# Mutating a nanobody against a Bradyrhizobium UTRA domain

The target was a UTRA domain-containing protein from Bradyrhizobium, possibly just one domain of it: PPADRDRLGVKKANKVVAITCRHSADKVPFAVEDRLIDLSSVPDAATADFSREPPGSWLLHHVPWTEAEHTISAIVADDRAAEALAIAVGAPCLVIDRYTWRSARTITAVRLLYPGDSHRLVARFKGG

The starting nanobody was: EVQLAESGGGLVEPGGSLRLSCAASGRTISDYRMGWGRQAPGKQRELVATITPAGNTDYVDSVKGRFTISRDNAKNTVYLQMNSLKPEDTAVYYCNAVRYTPHHLFEMSWGQGTQVTVSS

The two are predicted to dock like this:
């Protein structure tokens, strides 16, 4: 879709793969993934079997990158997110948006959406 | 959690070579995308070389053709061979490890760094 292409910073001539995944643990959904992969940078993504390996893992294992940007935010669940995550509409969600590049070439853009009342991000920094 | 220890830095003349090593412990690196970053005084840290679990590599333009990243998963070690060194390569070099967690987040680790100085 045209809007999905704009998220990667690519223009109309480039082709993308748009992937939506629901991730579950013990049959309980914990994340919704909406991902775009730039086929000019990663042509093998067109034929990859993402039912056997999640797209993020596949990209990490096969496509080198040198820069990534994470944006962490909060939203409330719309109807789609509520259904996919088995939570109430309006429930808080943790959002991670990640853009990944190799030497200034766009690789992938992803949005990960988690139920906010059951997930948190923890970072620990050591001085030294 | 993976711990990373760099070695092999030092003082070298322009045109010279160094080989950096990164010994990993705590976890095997077989599932990790490994990399080398560097930070010169007053600059932001930049990744200069990366290598995926499948062995695919990438380099920033400023080091392409001069630096080679490699991995030896059996020794749990990553290397950076640096040839034709220039004064602008002077920096602290850091080993970097990234894996994808079961929650689809990156787990990222950096070593403490090894100094490389290129000077006459």
């Amino acid at each position: 879709p045209p809007a999905d292409r704009d998220r990667l910073g690519v223009k109309k001539a480039n082709k993308v793969v748009a992937i939506t995944c629901r991730h579950s643990a013990d049959k309980v959904p914990f994340a919704v993934e909406d991902r775009l992969i730039d086929l000019s940078s990663v042509p093998d993504a067109a034929t990859a079997d993402f039912s056997r390996e999640p797209p993020g893992s596949w990209l990490l294992h096969h496509v080198p990158w040198t820069e990534a940007e994470h944006t962490i935010s909060a939203i409330v669940a719309d109807d789609r997110a509520a259904e996919a995550l088995a939570i109430a509409v309006g429930a808080p969600c943790l959002v991670i948006d990640r853009y990944t590049w190799r030497s200034a070439r766009t690789i992938t853009a992803v949005r990960l959406l988690y139920p906010g009342d059951s997930h948190r991000l923890v970072a620990r920094f050591k001085g030294g | 959690e993976v711990q990373l220890a760099e070695s092999g830095g030092g003082l070298v003349e322009p045109g010279g070579s160094l080989r950096l090593s990164c010994a990993a412990s705590g976890r095997t690196i077989s599932d990790y995308r490994m990399g080398w970053g560097r930070q010169a005084p007053g600059k932001q840290r930049e990744l200069v070389a990366t290598i995926t679990p499948a062995g695919n590599t990438d380099y920033v333009d400023s080091v392409k053709g001069r630096f080679t990243i490699s991995r030896d998963n059996a020794k749990n070690t990553v290397y950076l061979q640096m040839n034709s060194l220039k004064p602008e390569d002077t920096a602290v070099y850091y080993c970097n490890a990234v894996r994808y967690t079961p929650h689809h987040l990156f787990e990222m680790s950096w070593g403490q760094g090894t100094q490389v100085t290129v000077s006459s």

Both chains are numbered sequentially, without antibody numbering. The nanobody's CDR2 lay along the target's helical Leu60 to His62 and the following loop, Val63 to Trp65. CDR3 reached across to target strands bearing His23, Phe30, Ile96, Arg98 and Leu112.

All structures and effects here were computed, with each predicted interface assessed and nothing measured. Every mutant was built from, and compared with, the best design so far, the incumbent.

## 1. R33F + T52V

Arg33 in CDR1 lay against the target's Leu60 and Trp65, hydrogen bonding to the latter's backbone. Thr52 in CDR2 bonded to the target's His61 backbone and touched Val63 and Pro64.

The predicted effect was strongly positive, and this mutant became the incumbent. Both hydrogen bonds disappeared, but Phe33 added the target's Pro64 and Val52 added His62. Nonpolar side chains probably suited this greasy patch better, though neither mutation was tested alone.

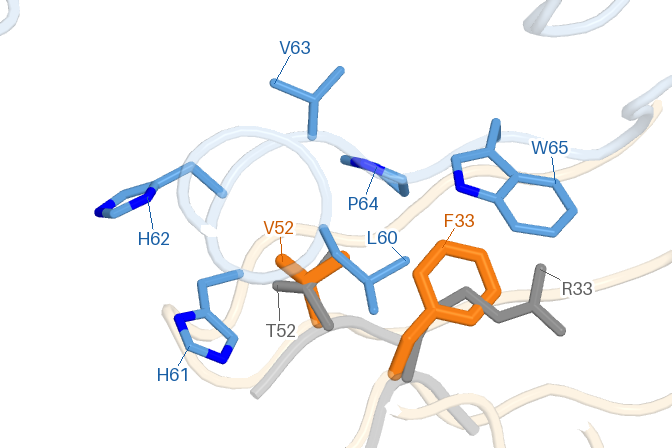
R33F and T52V, with old side chains in gray, new ones in orange and target residues Leu60 to Trp65 in blue. These views use one predicted model apiece and draw its polar contacts as dashes; a bond that most other predictions lack is treated as absent in the text.

## 2. D58Q + F106Q

Asp58 in CDR2 met the target's Pro64 and Arg102, while Phe106 in CDR3 nestled among its Leu60, Trp65, His70 and Arg98.

The pair was predicted to be very harmful. No reliable binding mode emerged, perhaps because a polar amide replaced a well-surrounded aromatic ring.

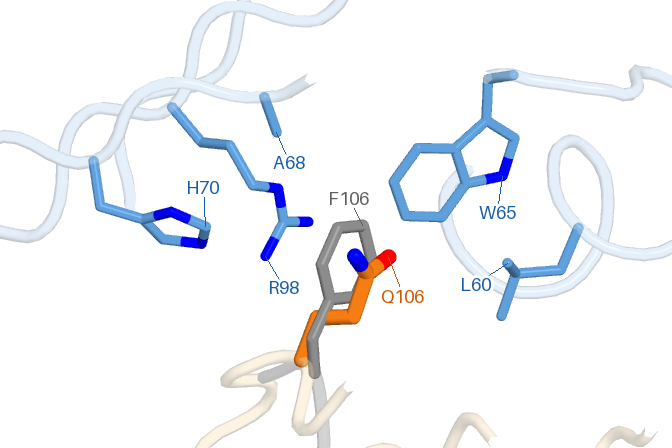
F106Q near target Leu60, Trp65, His70 and Arg98.

## 3. D31Y + V52Y

Asp31 in CDR1 only grazed the target's His61, whereas Val52 fitted against His61 through Pro64.

This mutant was predicted to bind far more weakly, and its placement was uncertain. Tyrosine may have been too bulky for the space valine filled.

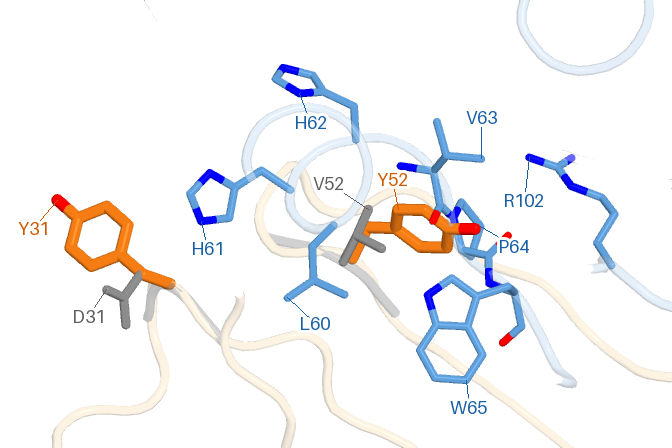
V52Y and D31Y overlaid on the incumbent's pose, by target Leu60 to Trp65.

## 4. P53F + Y100S

Pro53 in CDR2 rested on the target's His61, and Tyr100 in CDR3 covered its Gly56 and Ser57.

The predicted effect was strongly negative, leaving no trustworthy complex to inspect. Losing proline's rigidity could have loosened CDR2, and serine offered little surface to replace the tyrosine.

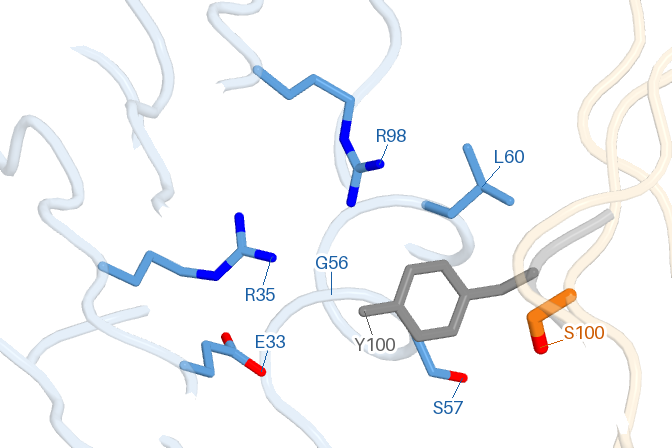
Y100S superimposed on the incumbent's pose, near target Gly56, Ser57 and Leu60.

## 5. D58T + F106L

These mutations replaced the aspartate beside the target's Arg102 and the phenylalanine beside its Trp65 and His70.

Much weaker binding was predicted, with no settled orientation. Leucine kept position 106 nonpolar, so the flat ring itself may matter, although D58T could also have been responsible.

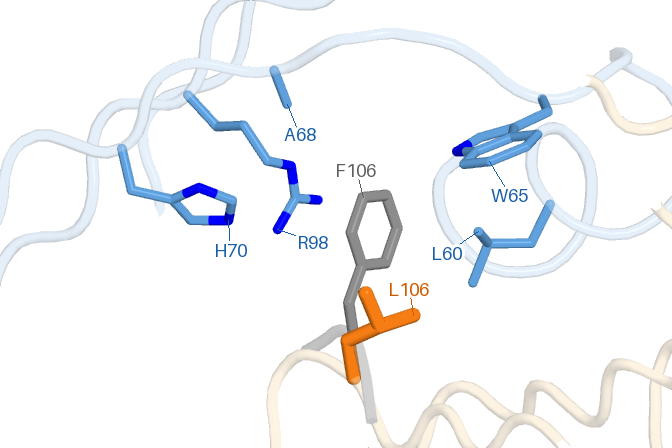
F106L among target Leu60, Trp65, His70 and Arg98.

## 6. F33L + L105S

Phe33 contacted the target's Leu60, Pro64 and Trp65, and Leu105 in CDR3 reached its Ile96 and Leu121.

The combination was predicted to be harmful. Leu33 lost Pro64, Ser105 merely brushed the target's Arg98, and the nanobody's Phe106 slipped off target His70. Both smaller side chains probably left hydrophobic surface uncovered.

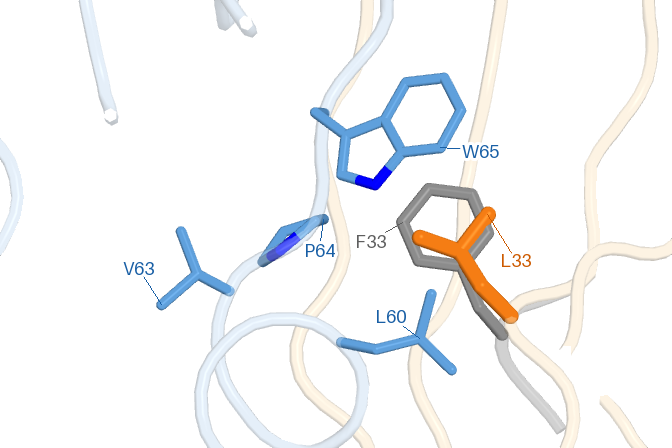
F33L beside target Leu60, Pro64 and Trp65.

## 7. T50Y + A54S

In CDR2, Thr50 hydrogen bonded to the target's Trp65 backbone. Ala54 touched the target's His62 and made a backbone-to-backbone bond with His61.

The predicted effect was sharply negative, and the nanobody could not be placed with confidence. A long tyrosine would plausibly struggle to reproduce threonine's short-range bond.

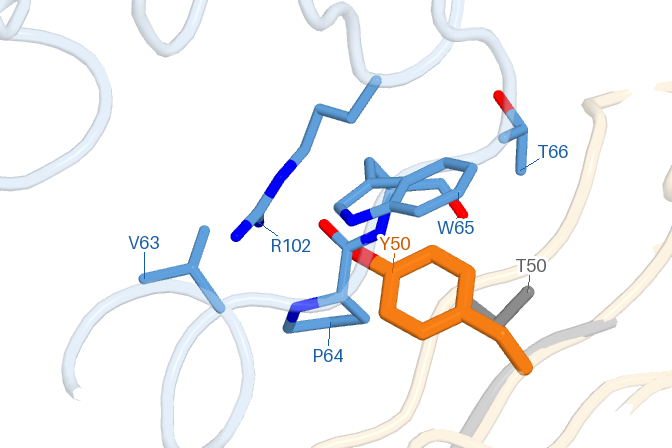
T50Y laid onto the incumbent's pose, near target Pro64, Trp65 and Thr66.

## 8. F33L + V52A

Both mutations shrank side chains that together covered the target's Leu60 to Trp65.

The mutant was predicted to bind much more weakly. Leu33 kept phenylalanine's partners this time, but Ala52 retained only Pro64. That pointed to the lost valine bulk as a likely contributor.

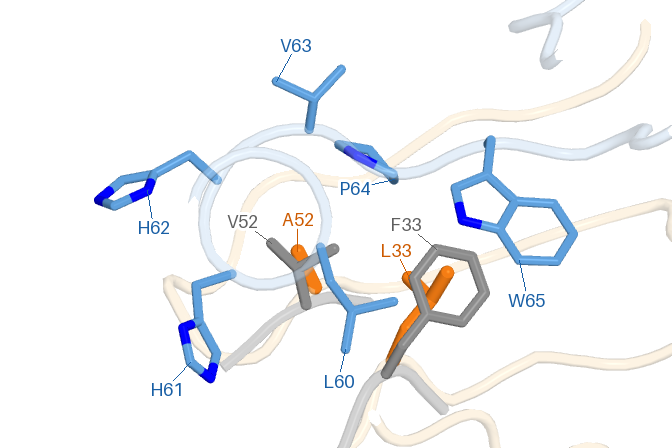
V52A and F33L against target Leu60 to Trp65.

## 9. D31L + D58W

Asp31 sat at the fringe near the target's His61, and Asp58 lay against its Pro64 and Arg102.

This pair was predicted to be very harmful. Leu31 stayed peripheral, while Trp58 gained the target's Thr66. However, the nanobody's Leu47 and Thr50 lost target Trp65, and its Val52 lost target Val63. The large indole may have pried its neighbors away.

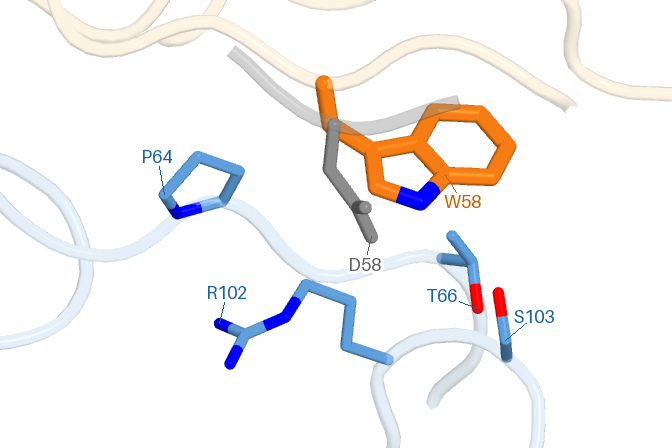
D58W beside target Pro64, Thr66, Arg102 and Ser103.

## 10. P53D + D58T

Pro53 leaned on the target's His61, and Asp58 on its Pro64 and Arg102.

Predicted binding was far weaker, with no dependable arrangement of the chains. Both positions had already appeared in poor mutants, so the cause could not be assigned.

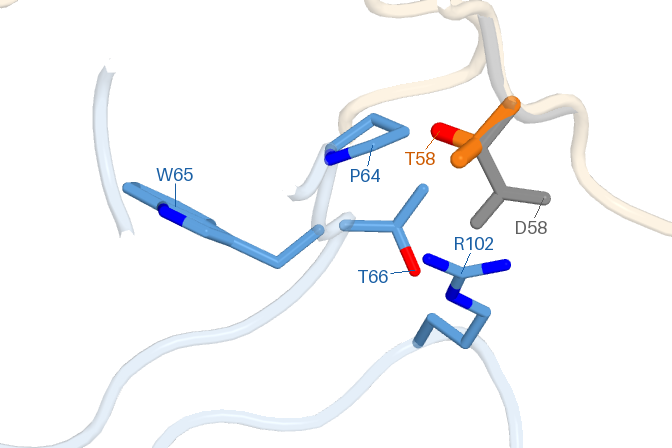
D58T overlaid on the incumbent's pose, near target Pro64 and Arg102.

## 11. F33L + L105F

This mutant exchanged the residue types of Phe33, on the target's Leu60, Pro64 and Trp65, and Leu105, on its Ile96 and Leu121.

The predicted effect was strongly negative. Leu33 lost Pro64, and Phe105 lost Ile96 despite its size, suggesting that shape counted as well as hydrophobicity.

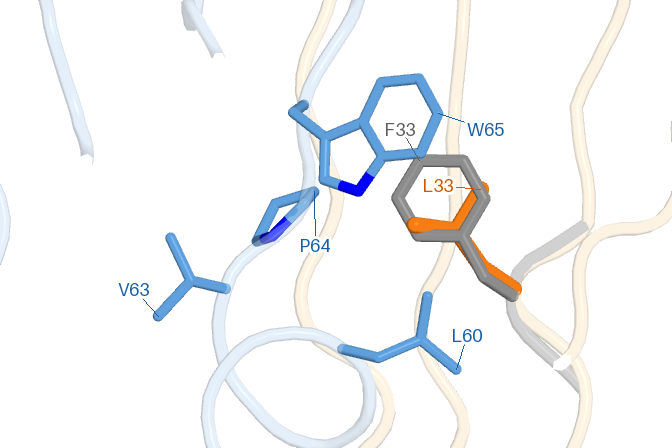
F33L next to target Leu60, Val63, Pro64 and Trp65.

## 12. P53G + Y100F

Pro53 touched the target's His61, and Tyr100 lay over its Gly56 and Ser57.

The changes were predicted to be very harmful, and the docking became unreliable. Y100F removed only a hydroxyl, which made a floppier CDR2 a reasonable, unproven suspect.

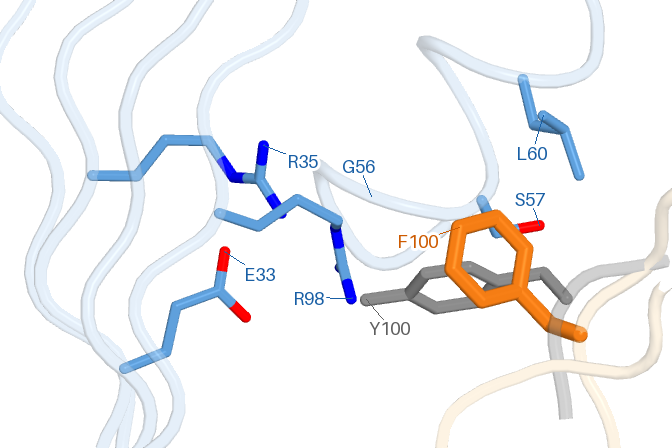
Y100F superimposed on the incumbent's pose, near target Gly56, Ser57 and Leu60.

## 13. V52A + R99L

Val52 spanned the target's His61 to Pro64, while Arg99 in CDR3 scarcely reached its Leu60.

This mutant was predicted to bind far more weakly and had no convincing pose. As in mutant 8, alanine may have underfilled position 52.

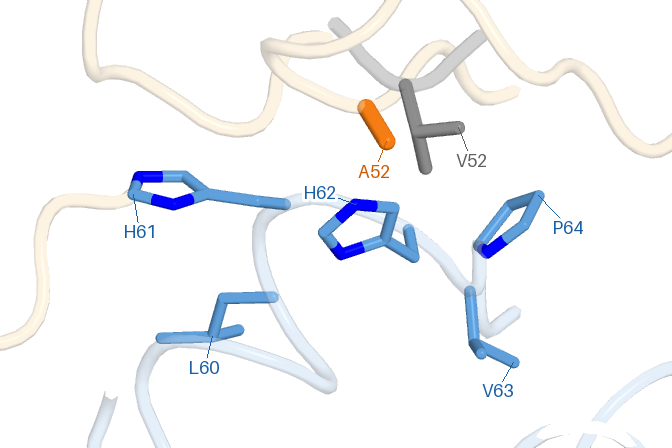
V52A beside target Leu60 to Pro64.

## 14. F33W + Y100Q

Phe33 sat against the target's Leu60, Pro64 and Trp65, and Tyr100 against its Gly56 and Ser57.

A large negative effect was predicted, with the complex too uncertain to read. Tryptophan may have overfilled the site, but glutamine's share remained unknown.

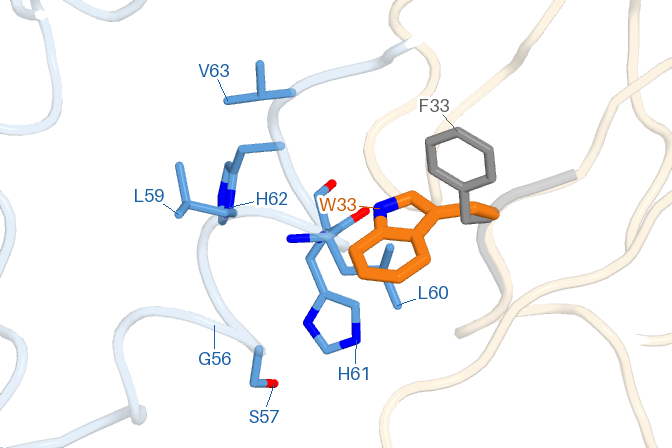
F33W laid onto the incumbent's pose, near target Gly56, Ser57 and Leu59 to Val63.

## 15. T50I + V52T

Thr50 bonded to the target's Trp65 backbone, and Val52 contacted its His61 to Pro64.

The pair was predicted to be very harmful, yielding no credible placement. Isoleucine lacked the hydroxyl for that bond, and restoring Thr52 probably gave back some of the earlier gain.

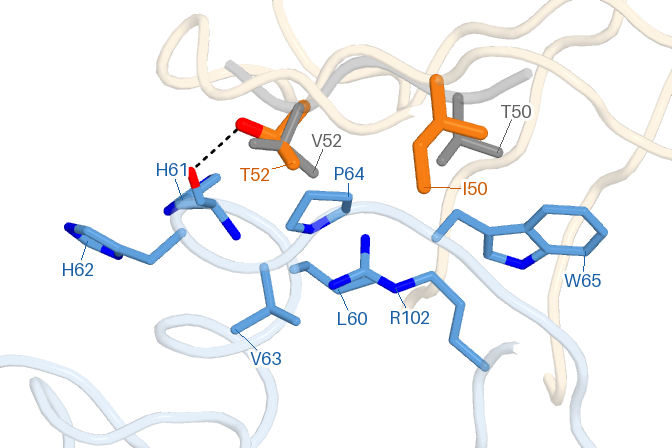
V52T and T50I near target Leu60 to Trp65 and Arg102.

## 16. A54V + V98I

Ala54 touched the target's His62 and bonded to its His61 backbone. Val98 in CDR3 contacted the target's Leu60.

This mutant was predicted to bind more tightly and became the incumbent. Val54 kept the backbone bond while also pressing against His61, and Ile98 extended to the target's Trp65. These modest enlargements probably filled gaps, though their contributions could not be separated.

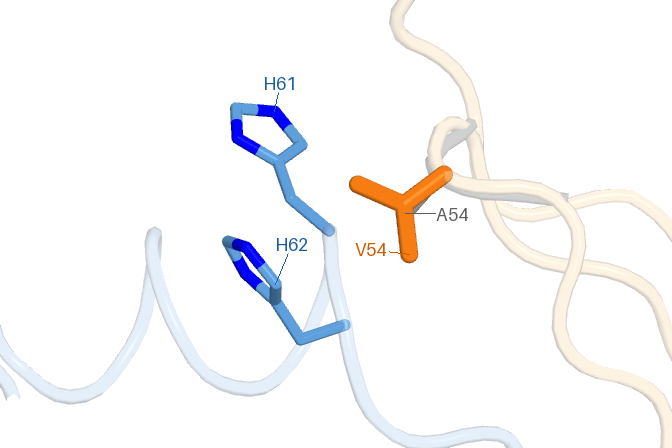
A54V against target His61 and His62.

## 17. D58A + H104L

In the new incumbent, Asp58 touched the target's Pro64 and Arg102 and hydrogen bonded to Ser103. His104 in CDR3 bonded to the target's His23 and contacted Phe30, Pro54 and Leu112.

The predicted effect was positive, so both mutations were carried forward. Ala58 kept Pro64 and Arg102 without the Ser103 bonds. Leu104 gave up Pro54 and the His23 bond, but still lay against His23, Phe30 and Leu112 and kept a backbone bond to target Arg98. Leucine may have suited this largely nonpolar spot, and the aspartate's charge appeared dispensable here.

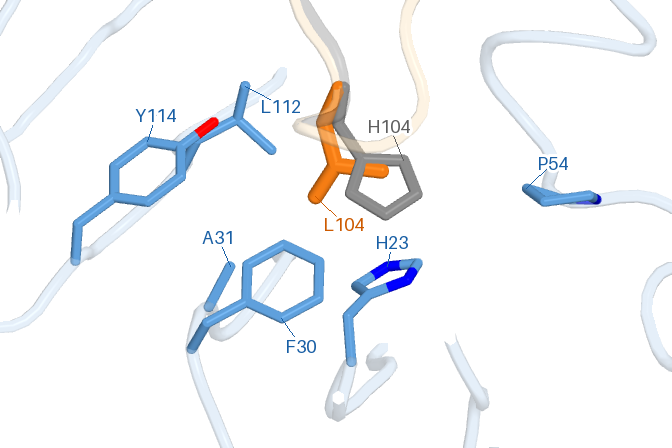
H104L among target His23, Phe30, Pro54 and Leu112.

## 18. Y59Q + Y100N

Tyr59 in CDR2 skimmed the target's Thr66 and Ser103, and Tyr100 covered its Gly56 and Ser57.

The pair was predicted to be harmless but no improvement, and the incumbent stayed. Gln59 remained marginal, while Asn100 bonded to the target's Gly56 backbone and touched Leu60. These contacts may have compensated for the missing ring.

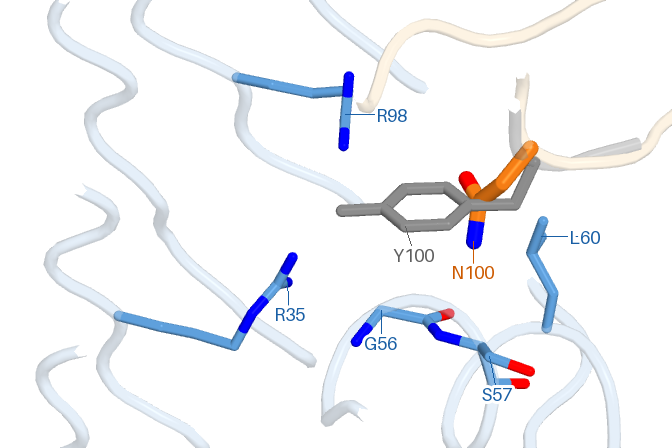
Y100N near target Gly56, Ser57 and Leu60.

## What this target wants from a binder

Mutant 17 was the best overall, carrying R33F + T52V + A54V + D58A + V98I + H104L. Its modelled interface was confident, and it was predicted to bind far more tightly than the starting nanobody.

Its sequence was: EVQLAESGGGLVEPGGSLRLSCAASGRTISDYFMGWGRQAPGKQRELVATIVPVGNTAYVDSVKGRFTISRDNAKNTVYLQMNSLKPEDTAVYYCNAIRYTPHLLFEMSWGQGTQVTVSS

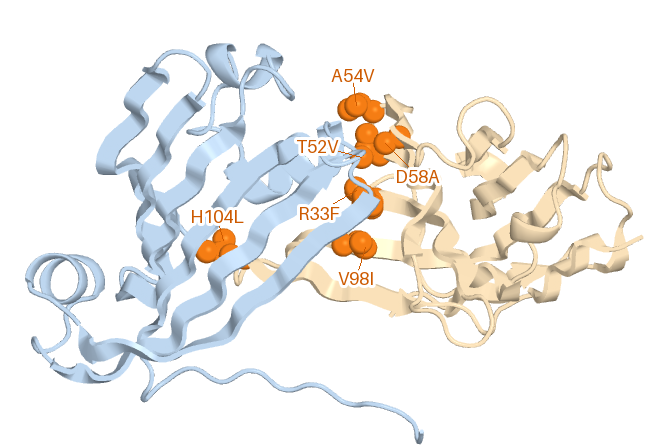
The final complex, with the target in pale blue, the nanobody in pale orange and side chains changed from the start as orange spheres.

The predictions favored closely fitted nonpolar side chains over the target's Leu60 to Trp65: the nanobody's Phe33, Val52, Val54, Ile98 and Phe106. They also favored Leu104 and Leu105 near the target's Phe30, Leu112 and Leu121, and a small alanine at binder position 58.

Hydrogen bonds to the target's backbone persisted from the nanobody's Thr50, Val54 and Asn56. Binder position 100 accepted tyrosine or, alongside Y59Q, asparagine.

The predictions argued against replacing Thr50, Pro53, Leu105 or Phe106, resizing Phe33 or Val52, or putting tryptophan at 58. Since mutations always came in pairs, each of these preferences remains an inference.